Biochemist: The target is a FAS1 domain-containing protein from Dehalococcoides, possibly just one domain of it, and the binder is a 65-residue minibinder.

Target sequence: MLDLIDTASANLNLSILCKAVTQVGLIVTLRGGPFTILAPDNDAFAKIPEGMLDYLMENESELKSVMLYHIIPGRYTAGELSKLYSINTALDKPVEIQISGKILAINTAHIVTKDIETANGLIHVIDKVLFPLK

Starting binder: QEEYREGGMQYLRYRFPDSVADFRLFRKNGYAYVFVIFGLDYFDKKFPSEEEAYRFIREFIRERQ

This is the structural model for those sequences.
Amino acid sequence: MLDLIDTASANLNLSILCKAVTQVGLIVTLRGGPFTILAPDNDAFAKIPEGMLDYLMENESELKSVMLYHIIPGRYTAGELSKLYSINTALDKPVEIQISGKILAINTAHIVTKDIETANGLIHVIDKVLFPLK
Amino acid sequence: QEEYREGGMQYLRYRFPDSVADFRLFRKNGYAYVFVIFGLDYFDKKFPSEEEAYRFIREFIRERQ
């Protein structure tokens, strides 16, 4: 079974996420774990204004904070997340969890593909990049 | 309010009684951008100048007090 990094790298729709994780030096961390990655796909990144995305890619400390905000320590299925109102991230700042019908939202992002199992954690694909408050 | 600069971006935070707004002001390609994080959502605005960007921030805050 592939780990988190190899699973994400095999998905062409997660290529921007993988580039960002590599650039900020989180590969070795994410081969440990277990972690749950809230993984924005490439369409989610396209919703970020080009100026802000370019800025993030040029400013690694900010990009790293954003990437850490997408990482939950531990292994959580979407079903397990749906029982919580919030959960802390590797940035030590929480995300909010909301259910509306069949839709599970993390802050304002919707999980579009849930429960991708890997050797060292889970991946949930989300449709919007999460930004932490400073 | 809190305000500081890091890496070519200016950060400004304003605390309302029941919420917080983060503003991130930066320049790119001759424009001033304000990236706003408010509640659980975010958006941006593009302005010809920093003065116009600060005017937007002041008005955003005033409208919500």

Where do they meet?

Structural biologist: The site includes a helical stretch around the target's G51, M52 and Y55, the acidic E62, and the tail from K128 to K134. The binder lays a β-sheet across this surface. All structures and effects here come from computation, not from measurement.

Biochemist: What does K28L/D44E do to the starting binder?

Structural biologist: Predicted affinity increases, and this becomes the running best. L28 gives up lysine's salt bridges to the target's D54 and E58, but still touches D54. E44 keeps aspartate's contact with the target's P49 and adds hydrogen bonds to the backbone of G51 and M52. The longer acid may cap the start of that helix, though neither change is tested alone.

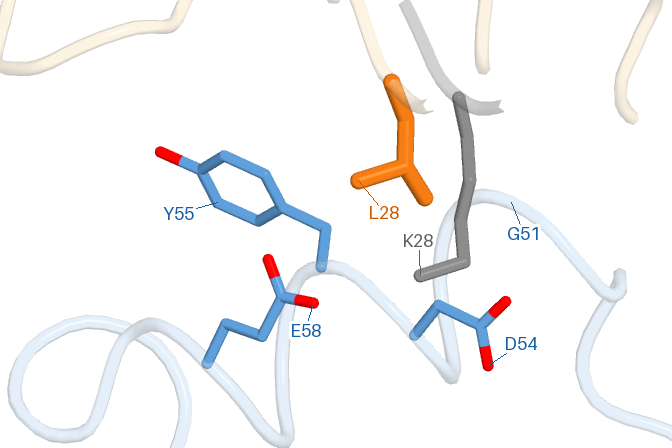
K28L beside the target's G51, D54, Y55 and E58, with the old side chain gray, the new one orange and target residues blue. Throughout, dashed lines are the polar contacts of just the one model drawn; only those that persist from model to model count as bonds in the text.

Biochemist: With those carried forward, how does Y33L/F35I fare?

Structural biologist: It is a large predicted loss, with no reliable binding arrangement. In the running best, Y33 lies against the target's G51, and F35 against its P49, M52 and F131. Smaller aliphatic groups probably cover that surface less well than rings, but either change could be responsible.

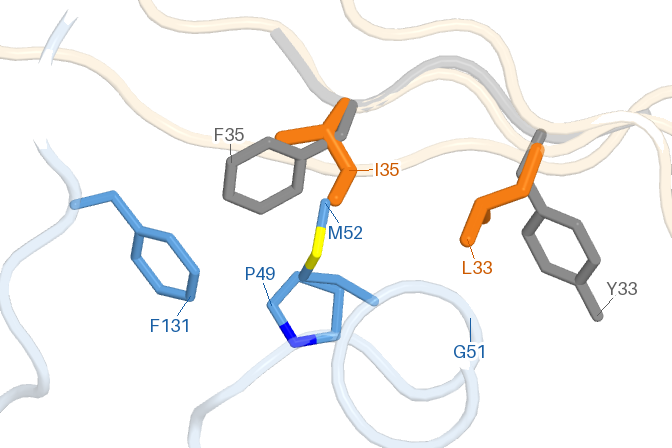
Y33L/F35I laid onto the earlier design's pose, near the target's P49, G51, M52 and F131.

Biochemist: What about D22E?

Structural biologist: That is predicted to strengthen binding, and it joins the running best. Both acids touch the target's L133 and hydrogen-bond to the backbone of K134, but glutamate also rests against K134. Its extra methylene seems to provide more packing along the tail while preserving the polar contact.

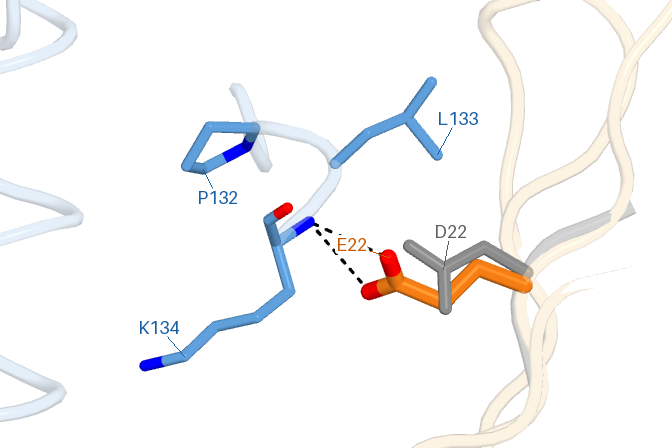
D22E next to the target's P132, L133 and K134.

Biochemist: And I37W?

Structural biologist: It is expected to hurt badly, and the binder can no longer be placed with confidence. I37 sits against the target's L133, a match of two aliphatic side chains. An indole is probably too bulky for that space.

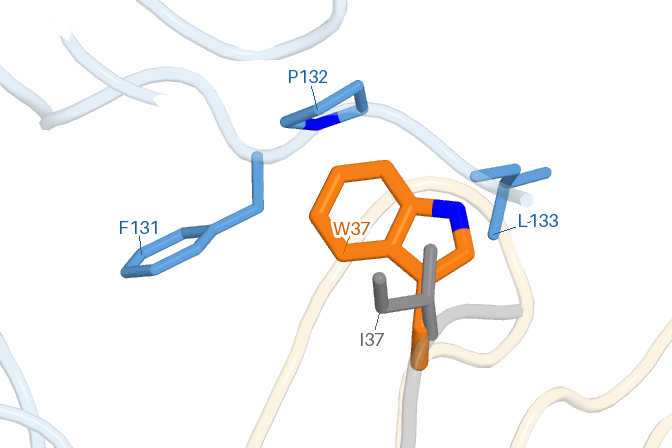
I37W with the target's F131, P132 and L133.

Biochemist: What happens with Y54R?

Structural biologist: Predicted affinity is essentially unchanged, so tyrosine stays. Position 54 is on the binder's helix, where neither side chain makes lasting contact with the target, which likely explains the indifference.

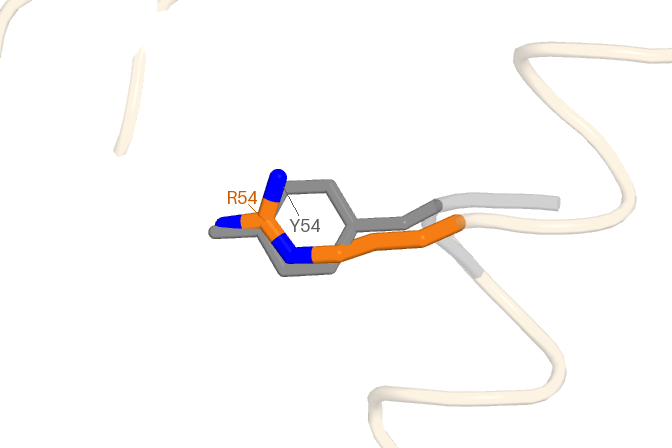
Y54R, with no target residue near enough to draw.

Biochemist: How does Y33R compare with the running best?

Structural biologist: Predicted affinity decreases. Arginine touches the target's G51, as tyrosine does, but elsewhere the binder's R24 loses its salt bridge to the target's E62, and the binder's E6 comes near that like charge. A flat ring may suit the exposed backbone at a glycine better, although those electrostatic shifts could also contribute.

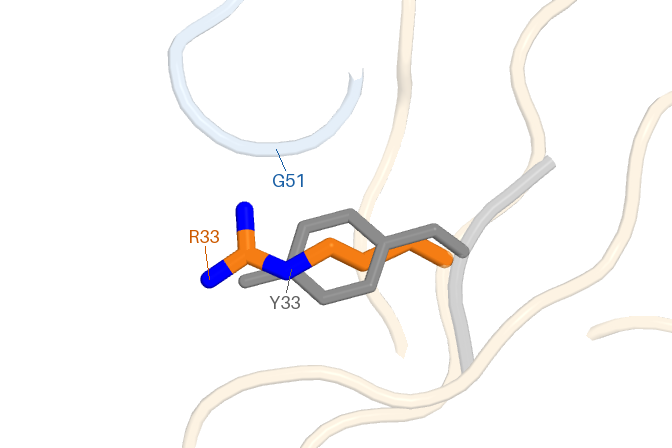
Y33R beside the target's G51.

Biochemist: What does E22L give?

Structural biologist: A large predicted loss, leaving no dependable model of the complex. Leucine could in principle pack along the target's L133 and K134, but its side chain cannot make glutamate's hydrogen bond to the K134 backbone. That suggests packing alone is insufficient here.

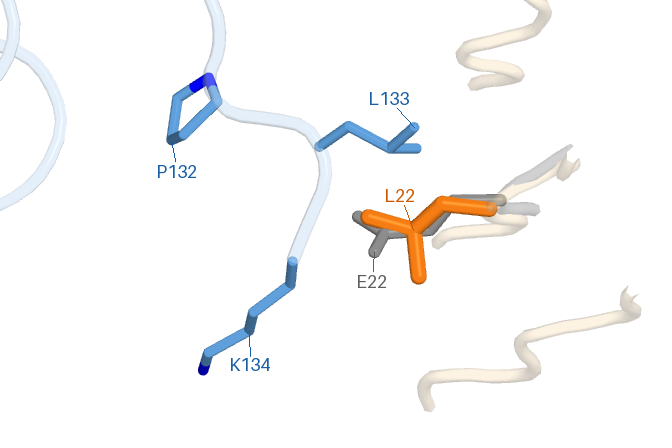
E22L near the target's P132, L133 and K134.

Biochemist: How does the round with Y42R go?

Structural biologist: The change is predicted to destabilize the complex severely, and no convincing pose emerges. Y42, on the binder's fifth strand, nestles against the target's P49, K128 and F131 and hydrogen-bonds to the backbone of V129. Arginine removes the ring and would bring positive charge near the target's K128, both plausible costs.

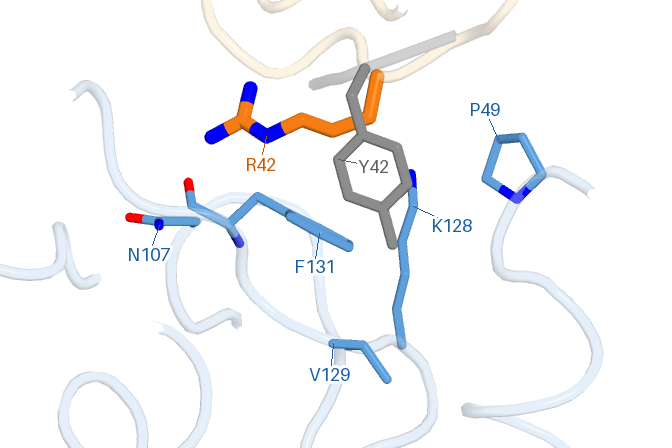
Y42R superimposed on the earlier design's pose, among the target's P49, K128, V129 and F131.

Biochemist: And E22K?

Structural biologist: Predicted affinity falls steeply, and the binder's placement becomes uncertain. The acid that lies along the target's L133 and K134 is replaced by a positive group, which may repel that lysine. Together with aspartate and leucine, this points to a preference for a carboxylate at binder position 22.

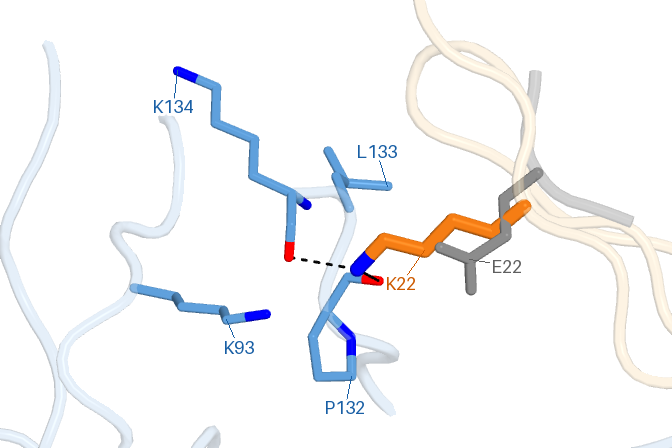
E22K with the target's K93, P132, L133 and K134.

Biochemist: What comes of Y42W?

Structural biologist: It is predicted to weaken binding greatly. Yet tryptophan keeps tyrosine's partners, including the hydrogen bond to the target's V129 backbone, and also reaches its K47 and I48. The binder's F35 does lose touch with the target's P49, so the larger ring may crowd its neighbour, but the contacts don't readily explain so large a drop.

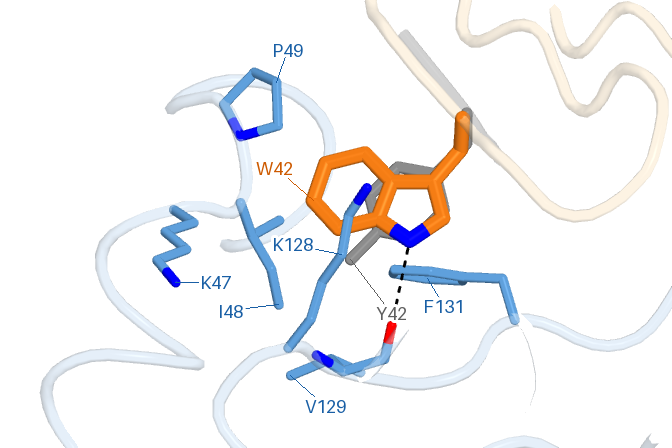
Y42W amid the target's K47, I48, P49, K128, V129 and F131.

Biochemist: What is the effect of R24W?

Structural biologist: It is expected to hurt. R24, on the third strand, forms a salt bridge with the target's E62 and a hydrogen bond to its P132 backbone. Tryptophan trades these for packing against the target's M52, F131 and K134, while the binder's E6 loses its salt bridge to K134. The added nonpolar contact apparently fails to repay the lost polar ones.

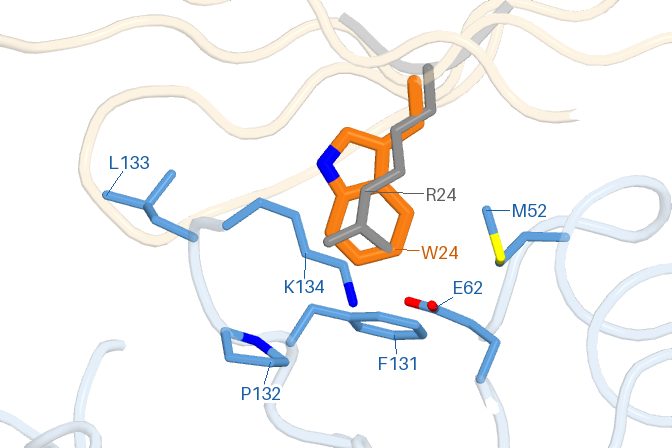
R24W among the target's M52, E62, F131, P132 and K134.

Biochemist: How about I37M/E44H?

Structural biologist: Predicted affinity decreases sharply. Methionine keeps isoleucine's contact with the target's L133 and adds F131. Histidine still touches the target's P49, but lacks glutamate's hydrogen bonds to the G51 and M52 backbone. The binder's L28 and Y42 also slip off the target's D54 and P49, respectively. Losing the helix cap is a plausible cause, though methionine's share can't be separated out.

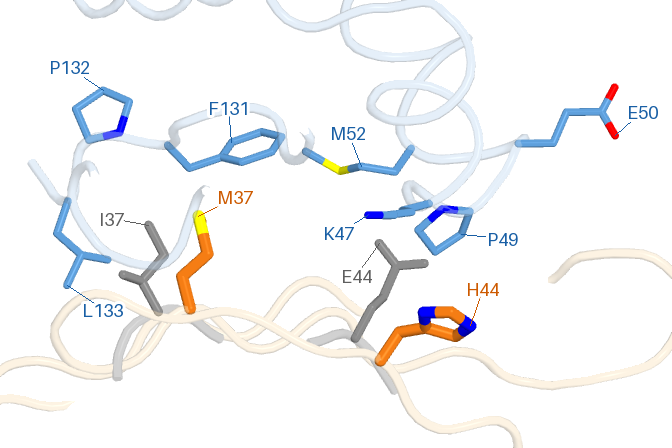
I37M/E44H near the target's P49, M52, F131 and L133.

Biochemist: What does G39L do?

Structural biologist: It brings a predicted gain and is carried into the running best. Whether glycine or leucine, this loop residue only grazes the target's T108, so direct packing offers little explanation. Its binder neighbour L40 recovers a backbone hydrogen bond to T108 that the starting design also has. Leucine is less flexible than glycine and may steady the loop in a suitable shape.

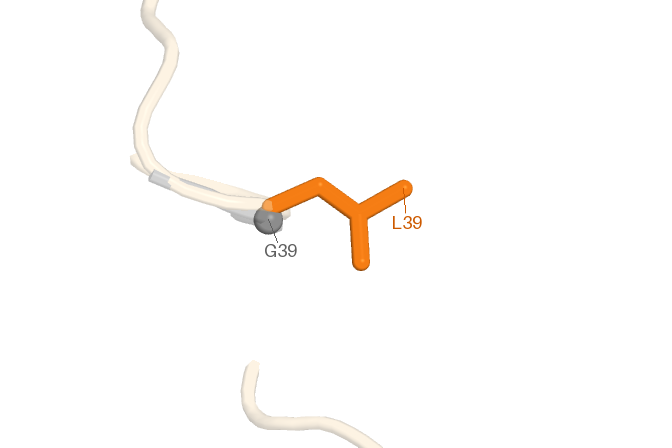
G39L, with no target residue within drawing range.

Biochemist: From there, what about Y11Q/E44T?

Structural biologist: The pair is predicted to destabilize the complex substantially. Q11 still touches the target's K134 but drops tyrosine's hydrogen bond to E62. T44 retains contact with the target's P49 without bonding to the G51 and M52 backbone. The salt bridge from binder R24 to target E62 goes too, as does the backbone hydrogen bond from binder G7 to target Y55. Both replacements may be too short to reach their polar partners, but their separate costs are unknown.

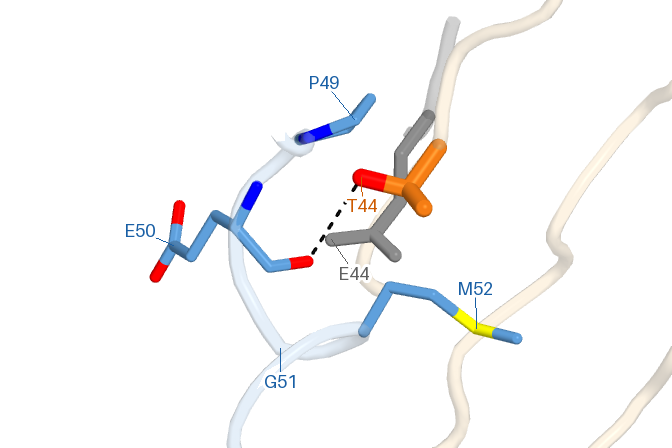
E44T beside the target's P49, E50, G51 and M52.

Biochemist: And the round with F26K/F35Y?

Structural biologist: That gives a heavy predicted loss, with no trustworthy docking arrangement. In the running best, both phenylalanines touch the target's M52, with F26 also covering its G51 and Y55, and F35 its P49 and F131. Burying a charge or a hydroxyl in this largely nonpolar patch could be costly, and the pair doesn't reveal which matters more.

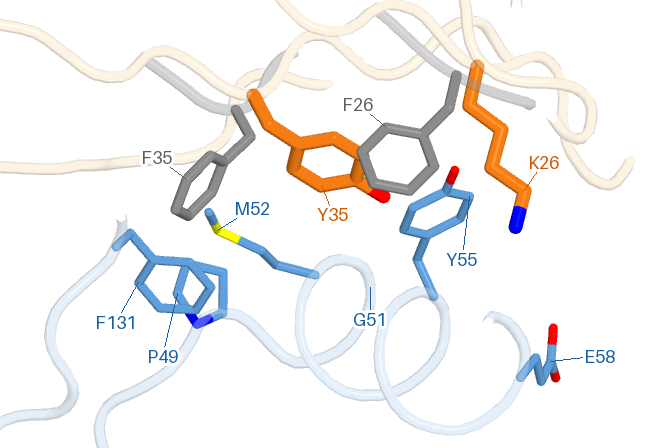
F26K/F35Y with the target's P49, G51, M52, Y55 and F131.

Biochemist: Where does Y11F/F26L come out?

Structural biologist: It is expected to hurt a great deal. F11 stays against the target's K134 but has no hydroxyl to offer E62. L26 merely brushes the target's G51, whereas phenylalanine spans G51, M52 and Y55. The binder's L28 and Y33 also lose their contacts with the target's D54 and G51. The missing hydrogen bond, the thinner packing or both may be responsible.

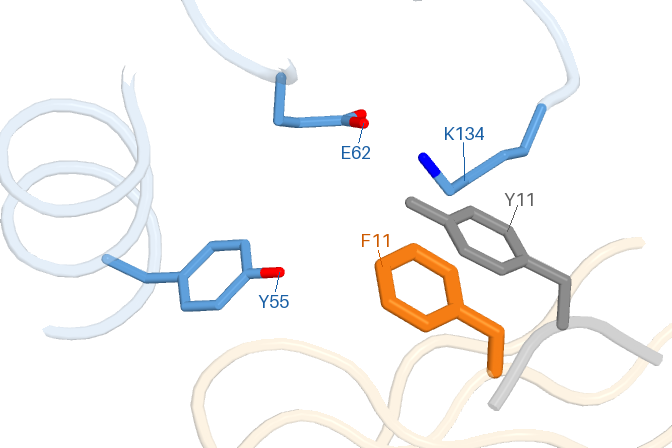
Y11F near the target's Y55, E62 and K134.

Biochemist: What happens with L28R?

Structural biologist: Predicted binding holds about level, so leucine remains. Arginine keeps the contact with the target's D54 and adds a salt bridge to its E58. Such a pairing may earn little when water competes for both charges.

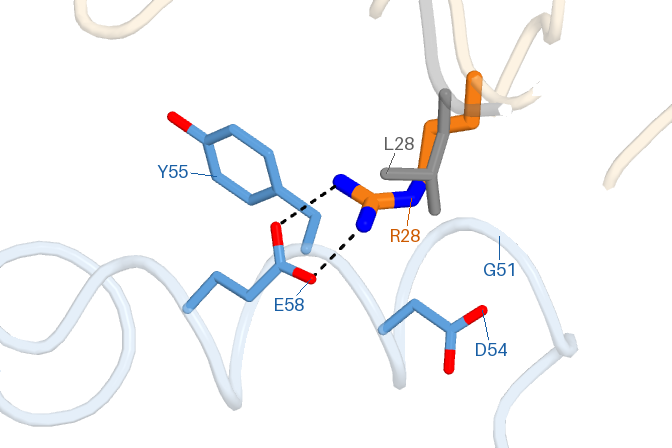
L28R beside the target's G51, D54, Y55 and E58.

Biochemist: And V20I?

Structural biologist: There is no appreciable predicted gain or loss, and valine is kept. Neither side chain at this third-strand position consistently touches the target, so the extra carbon presumably has little to act on.

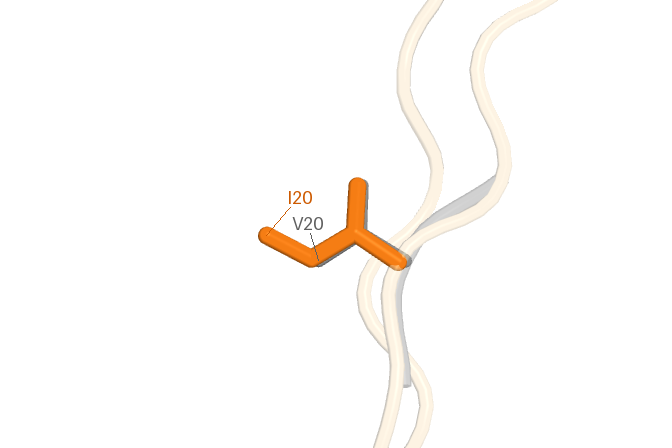
V20I, with no target residue close enough to show.

Biochemist: Which design is best overall?

Structural biologist: The one carrying D22E/K28L/G39L/D44E, whose predicted affinity is far above that of the start, with a confidently modelled interface.

Final binder: QEEYREGGMQYLRYRFPDSVAEFRLFRLNGYAYVFVIFLLDYFEKKFPSEEEAYRFIREFIRERQ

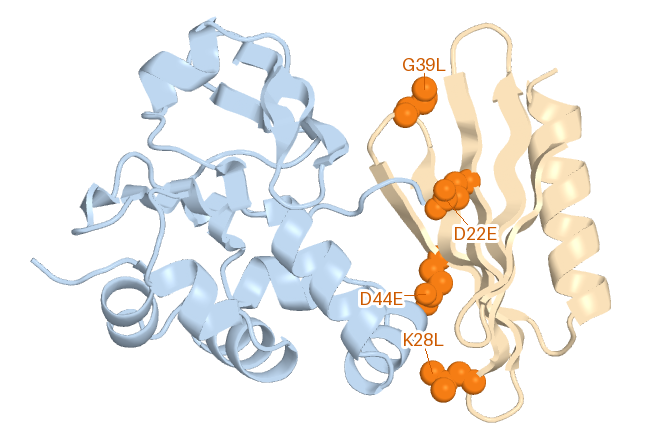
The whole final complex, with the target pale blue, the binder pale orange and side chains that differ from the start as orange spheres.

Biochemist: So what does this target want from a binder?

Structural biologist: The predictions favor a closely fitted, largely aromatic centre. The binder's F26, Y33, F35 and Y42 cover the target's P49, G51, M52, Y55 and F131, while the compact binder residue I37 meets the target's L133.

Around that centre, they favor polar groups with the reach to meet specific partners. Glutamates at binder positions 22 and 44 bond to the target's backbone at its tail and helix start, and the binder's Y11 and R24 engage the target's E62. Leucine is preferred to glycine at binder position 39, perhaps for loop shape. Binder positions 20, 28 and 54 tolerate the alternatives tried.

They argue against tryptophan at binder positions 24, 37 or 42, arginine at 33 or 42, and leucine or lysine at 22. Less certainly, because those changes come in pairs, they also discourage replacing the binder's Y11, shrinking or adding polarity to F26 and F35, and putting histidine or threonine in place of E44.